User: The target is a response regulator receiver domain-containing protein from Albimonas, and the binder is a nanobody, numbered sequentially along its chain.

Target: MTPIPLIALVDDDAPFLRAMESLMRALGWRAEGFSSAEGFLGSTARTEAACIVSDVQMPGMGGMELMRRLAAEGGGAPVILVTARTEARLDEEARAGGALCLLRKPVEPQALIDCVSRALDAA

Starting binder: QVQLVETGGGLVQAGGSLRLSCAASGRTISGHFMAWFRQAPGTEREFVALISSSGSPTYADSVKGRFVISRDNDKNMAYLQMNSLKSEDTAIYYCGALDFSGSGDSGFVLDEVYWGQGTQVTVSS

Predicted starting complex, target first:
Amino acid sequence: MTPIPLIALVDDDAPFLRAMESLMRALGWRAEGFSSAEGFLGSTARTEAACIVSDVQMPGMGGMELMRRLAAEGGGAPVILVTARTEARLDEEARAGGALCLLRKPVEPQALIDCVSRALDAA
Amino acid sequence: QVQLVETGGGLVQAGGSLRLSCAASGRTISGHFMAWFRQAPGTEREFVALISSSGSPTYADSVKGRFVISRDNDKNMAYLQMNSLKSEDTAIYYCGALDFSGSGDSGFVLDEVYWGQGTQVTVSS
């Protein structure tokens, strides 16, 4: 029997962050929201999270840089990126950086569920 | 708003099957995510299954391959088919409806959650 996984959620959009937390908890997972990449990195969730969902563009450190920094620490939980940007090249950039998924805003709840489920299955 | 009533619970032998129904009234549930949770005595409520408004299901690991969630939007119903039941499946099963909207800049927000009163499922060994 495995422990209940923690989903870390990083996004500066407070209403969306709360909605994602609520959805993860409704699915029976633990969830912890962070309004910045720096807040996440300063927390115990950095090493505890089974899956990390991060906005690409945030004040300060963005999600691509966050993902690269976590990879440099010797791997870690799968990363799901979320972006309002529309450039097609971002799919390859996210994949090349090691992201499990790149989700385009506005995010559908189903798309987030599918990606998080995949992340937890790979862990 | 939305009223949810679960039916179909009861006593069943291990290895048996039950089908739970969740009848919604007040509003149509066609735009809602529908979910089943369960709670055994002395435990926290546990996620069982969820089906999106478009019909895509998600299951807890403990029930994958044994349980099937479905919905019938025309009848305003959600269902949980439970097969290969085990004593560990004994619990009160609750139906839930989650009203997500896409009114946020980044995507969805959770507007409302509705829960039923629950139906008892008892699996005897």

Advisor: Every structure and binding outcome here comes from prediction, not measurement.

User: What consequence do Pro57→Thr and Phe100→Ile have for predicted binding? The binder's Pro57, in the CDR2 loop, has no steady contact, while Phe100, in CDR3, rests on target Leu23 and Pro109.

Advisor: Predicted binding becomes stronger, and this variant becomes the working design. Ile100 keeps only target Pro109, and Thr57 brushes target Gln110 and Asp114. Other contacts shift: binder Phe33 gains target Gln110 and binder Phe37 gains target Leu27, while hydrogen bonds from binder Ser52 to target Gln110 and binder Ser106 to target Lys105 disappear. Removing a rigid proline or a bulky ring may let the binder settle differently, but neither mutation is isolated.

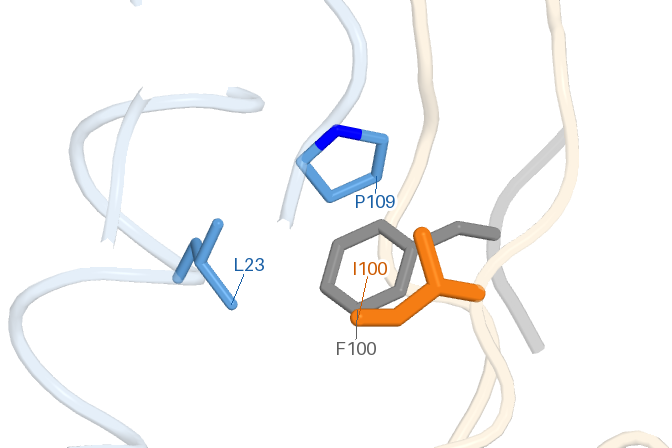
Phe100→Ile, with the old side chain gray, the new one orange, and target Leu23 and Pro109 blue. Here and below, any dashes link polar atoms that lie close in one sampled model; some don't hold up in repeat predictions, and the text doesn't count them.

User: Does modelled binding get worse or better with Phe33→Leu and Thr57→Pro? Phe33, in CDR1, lies against target Pro109, Gln110 and Ile113, and Thr57 brushes target Gln110 and Asp114.

Advisor: Worse, the prediction says, so neither is kept. Leu33 only grazes target Gln110 and Ile113, Pro57 has no steady partner, and binder Ser56 loses target Gln110. Leucine probably covers this helix less well than a ring, though the proline may contribute.

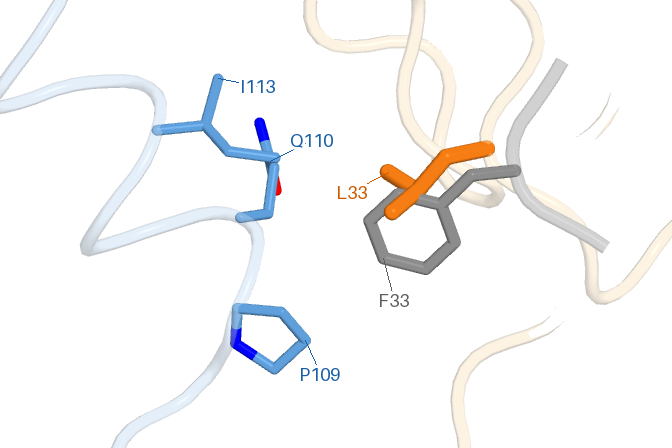
Phe33→Leu beside target Pro109, Gln110 and Ile113.

User: Give a verdict on Leu50→Phe, Asp105→Thr, Ser106→Trp and Phe108→Leu: is computed binding tighter, looser or the same? Leu50 meets target Ile113, and Asp105 skims target Lys105 and Pro106. Ser106 hydrogen-bonds to target Asp13 and the Val107 backbone. Phe108, in CDR3, sits among target Phe16, Ala19, Met20, Leu23, Val107, Pro109 and Leu112.

Advisor: Far looser, as modelled, and the working design stands. No reliable pose emerges, so the new contacts are unknown. Leucine may underfill the hydrophobic pocket around binder position 108, and the added rings may crowd their neighbours.

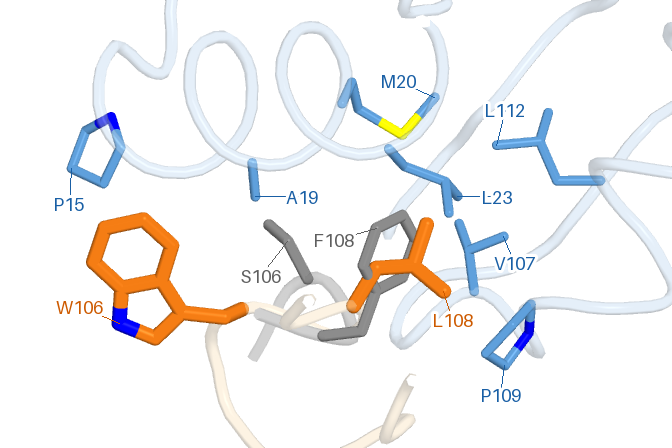
Phe108→Leu and Ser106→Trp with target residues including Met20, Leu23 and Val107.

User: Are Thr57→Asn, Ser106→Arg, Leu110→Met and Val113→Phe predicted to bring stronger binding than the working design? Thr57 brushes target Gln110 and Asp114, and Ser106 nestles against target Phe16 and Lys105. Leu110 meets target Ser22, and Val113 grazes target Ala26.

Advisor: No, predicted binding weakens greatly, and the variant is dropped. It cannot be placed with confidence. A long, positive arginine might fit poorly beside target Lys105, but any of the four could be responsible.

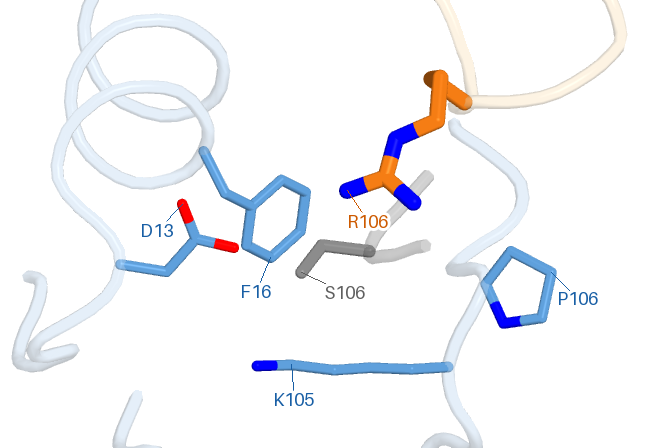
Ser106→Arg overlaid on the earlier pose, near target Asp13, Phe16 and Lys105.

User: What are Ser106→Ala and Val109→Ala expected to do to binding? Ser106 bonds to target Asp13 and Val107, while Val109, also in CDR3, just reaches target Ala19.

Advisor: Predicted binding is about unchanged, so the working design stays. Ala106 still leans on target Phe16 but loses the hydrogen bonds, Ala109 has no steady contact, and binder Phe108 loses target Phe16. The serine's bonds therefore seem dispensable, at least with a small replacement in this pairing.

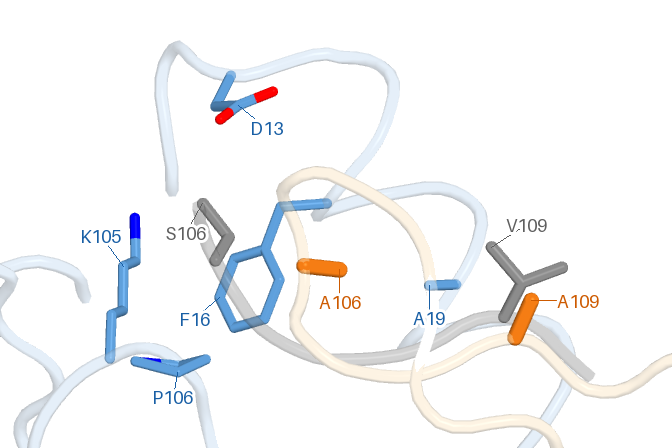
Ser106→Ala and Val109→Ala with target Asp13, Phe16, Ala19 and Lys105.

User: Is modelled binding worse or better with Ser56→Gln, Thr58→His, Gly107→Trp and Phe108→Ser? In CDR2, Ser56 touches target Gln110, and Thr58 hydrogen-bonds to target Gln110 and Asp114. Gly107 skims target Phe16, Pro106 and Val107, and Phe108 fills the pocket.

Advisor: Much worse, by prediction, with no dependable pose, so nothing carries forward. A small, polar serine would leave the pocket largely empty, and tryptophan may not fit where glycine sat. The CDR2 mutations could add to the loss.

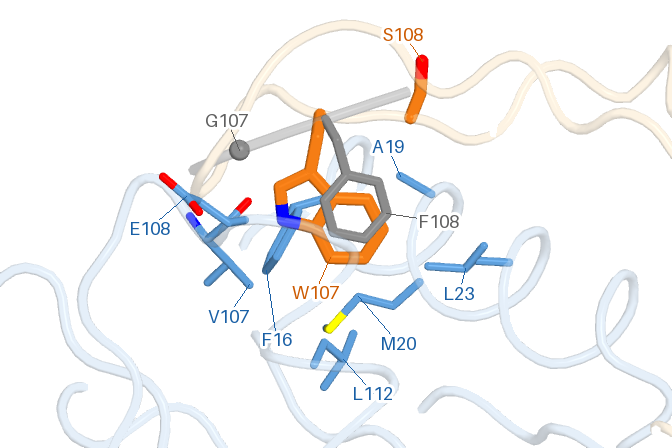
Gly107→Trp and Phe108→Ser overlaid on the earlier pose, near target Phe16, Met20 and Leu23.

User: Is computed binding tighter, looser or the same for Ser52→Thr, Thr58→Ser, Tyr59→Asp and Ser106→Ala? Ser52 touches target Gln110, Thr58 rests on target Ile113 besides making its bonds, Tyr59 grazes target Ser117, and Ser106 bonds to target Asp13.

Advisor: Far looser in the prediction, so the variant is set aside. Thr52 keeps target Gln110, but Ser58 trades the threonine's contacts for a hydrogen bond to target Ser117. Asp59 has no steady partner, and Ala106 only brushes target Phe16. Since Ser106→Ala was tolerated earlier, suspicion falls on CDR2, perhaps the lost methyl group at 58 or the new negative charge near an acidic stretch of target helix.

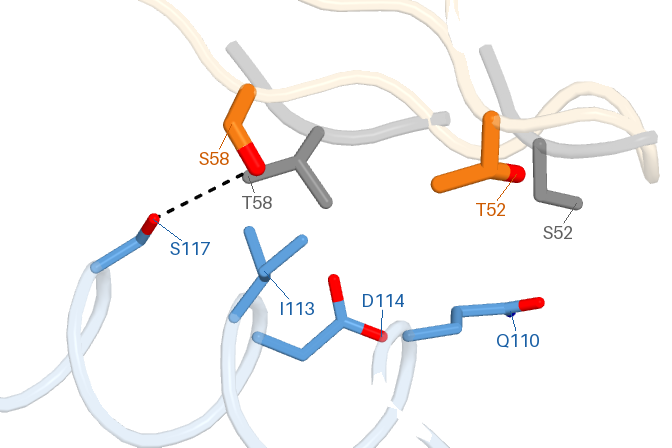
Thr58→Ser and Ser52→Thr with target Gln110, Ile113, Asp114 and Ser117.

User: Do Ser52→Thr, Leu98→Asp, Gly107→Asn and Leu110→His strengthen predicted binding? Ser52 meets target Gln110. In CDR3, Leu98 lightly touches target Leu23, Ala26 and Leu27, Gly107 skims target Phe16, and Leu110 lies on target Ser22.

Advisor: No, computed binding weakens sharply, and none is kept. The pose is uncertain, but aspartate would put a charge against a nonpolar patch, one plausible cost among several.

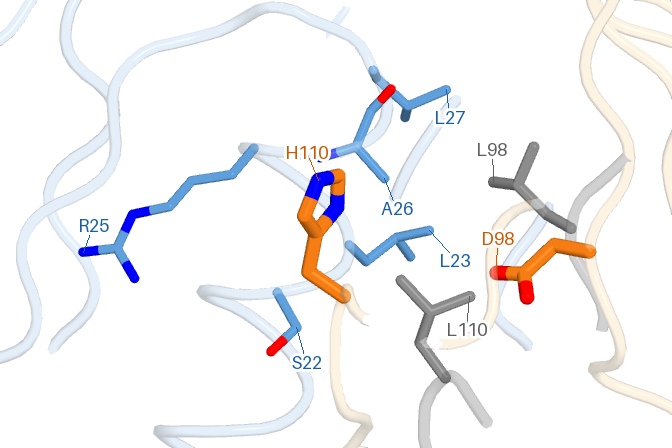
Leu110→His and Leu98→Asp overlaid on the earlier pose, near target Ser22, Leu23, Ala26 and Leu27.

User: What follows from Asp105→Glu and Phe108→Tyr? Asp105 sits at the edge of target Lys105 and Pro106, and Phe108 occupies the pocket.

Advisor: Predicted binding becomes much weaker, with no trustworthy pose, so the working design holds. Both mutations look conservative, but tyrosine's hydroxyl would need room and a polar partner among hydrophobic side chains. That seems a likelier cause than lengthening a peripheral acid, though the two are not separated.

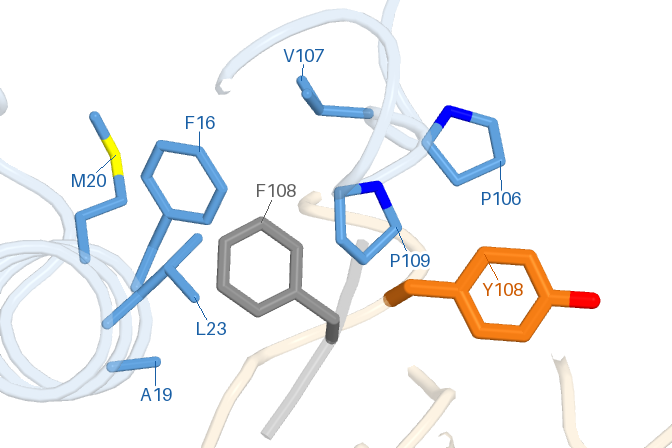
Phe108→Tyr among target Phe16, Ala19, Met20 and Leu23.

User: Does predicted binding get worse or better with Phe33→Asn and Asp105→Gly? Phe33 covers target Pro109, Gln110 and Ile113, while Asp105 hardly reaches target Lys105 and Pro106.

Advisor: Much worse, as computed, and both are discarded. The binder has no convincing placement. Asparagine probably cannot replace the ring's broad nonpolar face, and glycine may make CDR3 floppier.

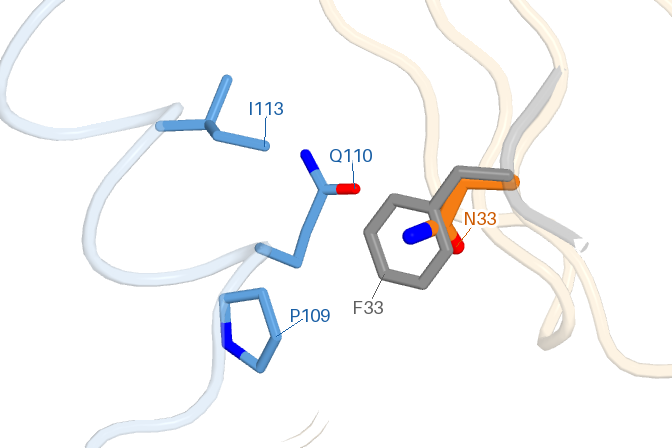
Phe33→Asn overlaid on the earlier pose, beside target Pro109, Gln110 and Ile113.

User: What is the verdict on Thr57→Ile, Thr58→Glu, Gly107→Trp and Phe108→Asn? Thr57 brushes target Gln110 and Asp114, Thr58 bonds to both, Gly107 skims target Pro106, and Phe108 fills the pocket.

Advisor: Far looser, by prediction, so the working design is unchanged. Without a reliable pose, the reasons are inferences: asparagine suits a greasy pocket poorly, glutamate could repel target Asp114, and tryptophan could crowd the loop.

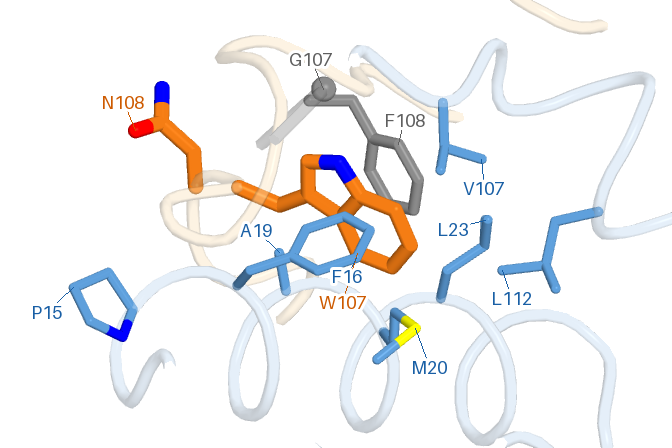
Gly107→Trp and Phe108→Asn overlaid on the earlier pose, near target Phe16, Met20 and Val107.

User: Are Leu50→Asp, Ser56→Asp, Thr58→Leu and Leu98→Met expected to give stronger binding than the working design? Leu50 meets target Ile113, Ser56 meets target Gln110, Thr58 bonds to target Gln110 and Asp114, and Leu98 grazes target Leu23, Ala26 and Leu27.

Advisor: No, modelled binding is far weaker and the pose unresolved, so these are left behind. Leucine cannot make threonine's side-chain hydrogen bonds, and new acids may be unwelcome near the target's nonpolar Ile113 and negative Asp114.

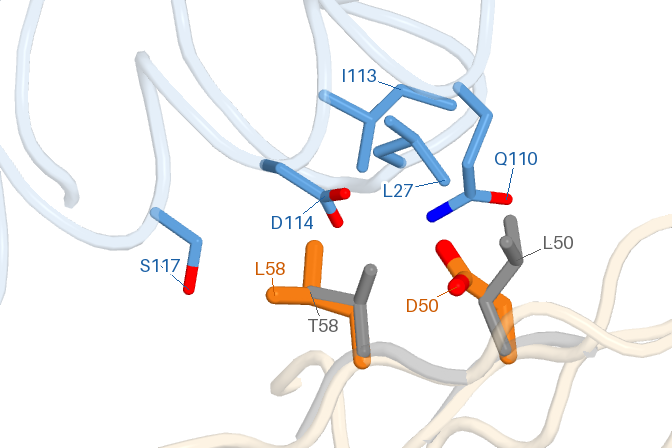
Thr58→Leu and Leu50→Asp overlaid on the earlier pose, near target Gln110, Ile113 and Asp114.

User: How does pairing Phe33→Leu with Asp105→Gly affect modelled binding? Phe33 lies across target Pro109, Gln110 and Ile113, and Asp105 skims target Lys105 and Pro106.

Advisor: Predicted binding becomes much weaker, and the pair is dropped. Leu33 only grazes target Gln110 and Ile113, and Gly105 just reaches target Pro106. Binder Phe47 loses target Leu27, although binder Ser106 gains a hydrogen bond to target Lys105. Leucine again seems too small at 33, and the larger loss this time may reflect the glycine.

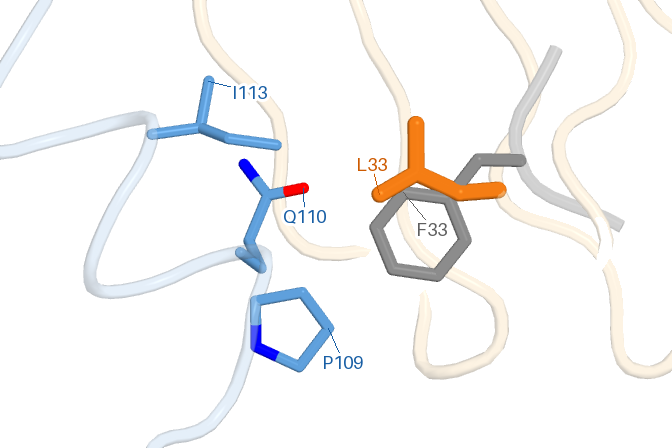
Phe33→Leu with target Pro109, Gln110 and Ile113.

User: Is computed binding worse or better with Leu50→Val and Thr57→Arg? In CDR2, Leu50 rests on target Ile113, and Thr57 brushes target Gln110 and Asp114.

Advisor: Better, the prediction says, and both enter the working design. Val50 only lightly touches target Ile113, and Arg57 has no steady contact, so the contacts do not explain the gain.

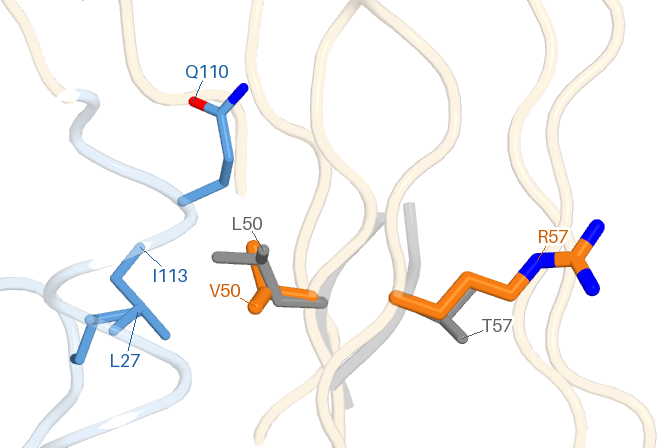
Leu50→Val and Thr57→Arg with target Leu27, Gln110 and Ile113.

User: Is predicted binding tighter, looser or the same with Phe33→Leu, Ser106→Lys, Phe108→Tyr and Leu110→Val? Phe33 covers target Pro109 and Ile113, Ser106 bonds to target Asp13, Phe108 fills the pocket, and Leu110 meets target Ser22.

Advisor: Far looser, as modelled, with no credible pose, so none is adopted. Leu33 and Tyr108 both appeared in earlier losses, which suggests that two hydrophobic anchors are disturbed together. Lysine may also sit badly beside target Lys105.

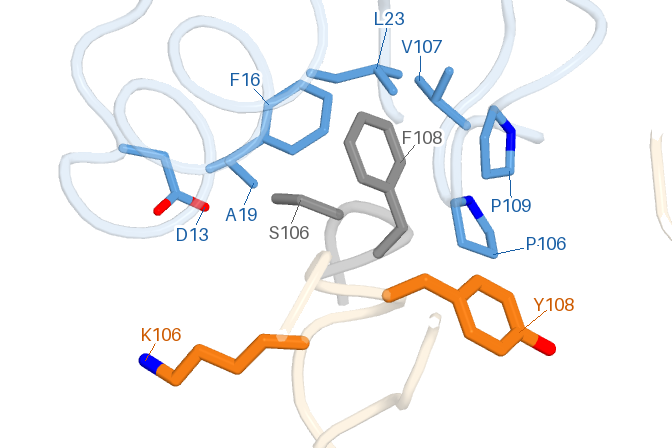
Phe108→Tyr and Ser106→Lys overlaid on the earlier pose, near target Asp13, Phe16 and Leu23.

User: Are Ile100→Leu and Phe108→Ile predicted to bring stronger binding? Ile100 rests on target Pro109, which also borders the pocket holding binder Phe108.

Advisor: No, computed binding weakens greatly, and the working design remains. No pose is reliable. Both replacements are hydrophobic, so shape probably matters: branched isoleucine may not fill a space suited to a flat ring, though Leu100 could share the blame.

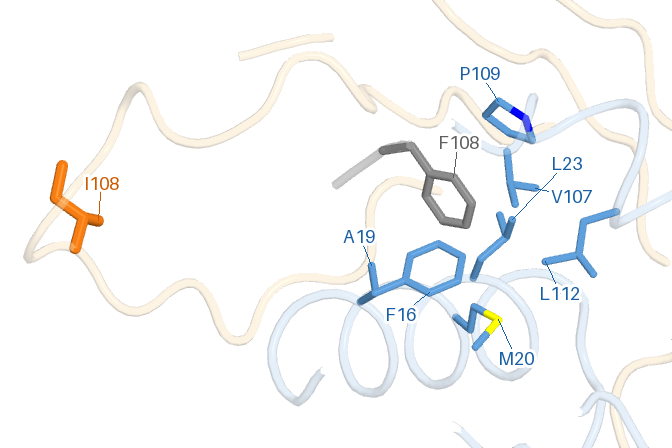
Phe108→Ile overlaid on the earlier pose, among target Phe16, Met20, Leu23 and Leu112.

User: What consequence do His32→Phe, Arg57→Thr, Gly102→Pro and Asp105→Arg have? His32 in CDR1, Arg57 in CDR2 and Gly102 in CDR3 lack steady contacts, while Asp105 skims target Lys105 and Pro106.

Advisor: Predicted binding becomes stronger, and all four are carried forward. Phe32 and Pro102 make no steady contact, Thr57 brushes target Asp114, and Arg105 skims the same residues as the aspartate. Proline might stiffen CDR3 helpfully, but the contacts offer no clear explanation, and no single mutation can be credited.

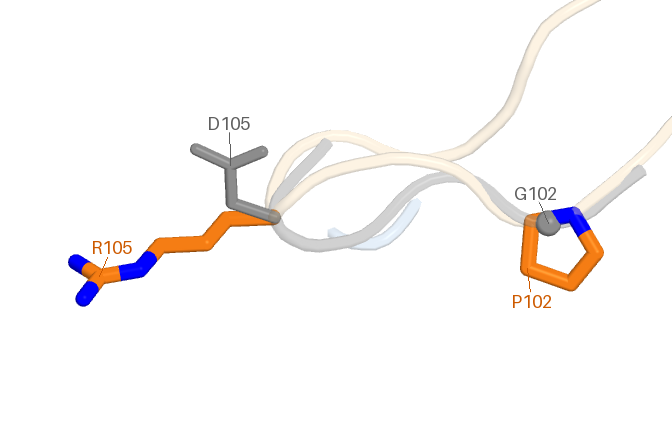
Asp105→Arg and Gly102→Pro, with no target residue close enough to be drawn.

User: Which design is best overall?

Advisor: That variant, which is predicted to bind far better than the starting binder. It differs from the start by His32→Phe, Leu50→Val, Pro57→Thr, Phe100→Ile, Gly102→Pro and Asp105→Arg, and its interface is modelled with confidence.

Final binder: QVQLVETGGGLVQAGGSLRLSCAASGRTISGFFMAWFRQAPGTEREFVAVISSSGSTTYADSVKGRFVISRDNDKNMAYLQMNSLKSEDTAIYYCGALDISPSGRSGFVLDEVYWGQGTQVTVSS

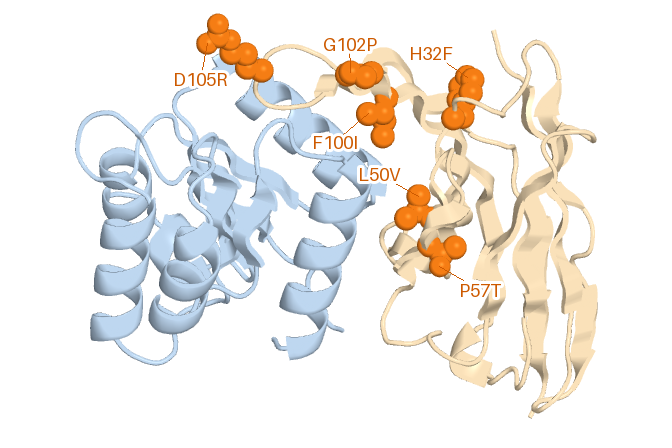
The whole final complex, target pale blue and binder pale orange, with side chains that differ from the start as orange spheres.

User: What does this target want from a binder?

Advisor: The predictions favor phenylalanine at binder position 108, in the pocket lined by target Phe16, Met20, Leu23 and Leu112, and at binder position 33, across target Pro109, Gln110 and Ile113. Every variant replacing either fares worse, although always alongside other mutations. Nonpolar support surrounds them: binder Phe37, Phe47 and Leu98 cover the patch around target Ala26 and Leu27, and binder Ile100 meets target Pro109.

At the polar edge, the predictions favor threonine at binder position 58, touching target Ile113 and hydrogen-bonding to target Asp114, and a small residue at binder position 106. They disfavor smaller or more polar substitutes for the two rings and, less certainly, bulk at binder positions 106 and 107 or acids facing hydrophobic patches. The predicted gains come from changes around this core that leave both aromatic anchors in place.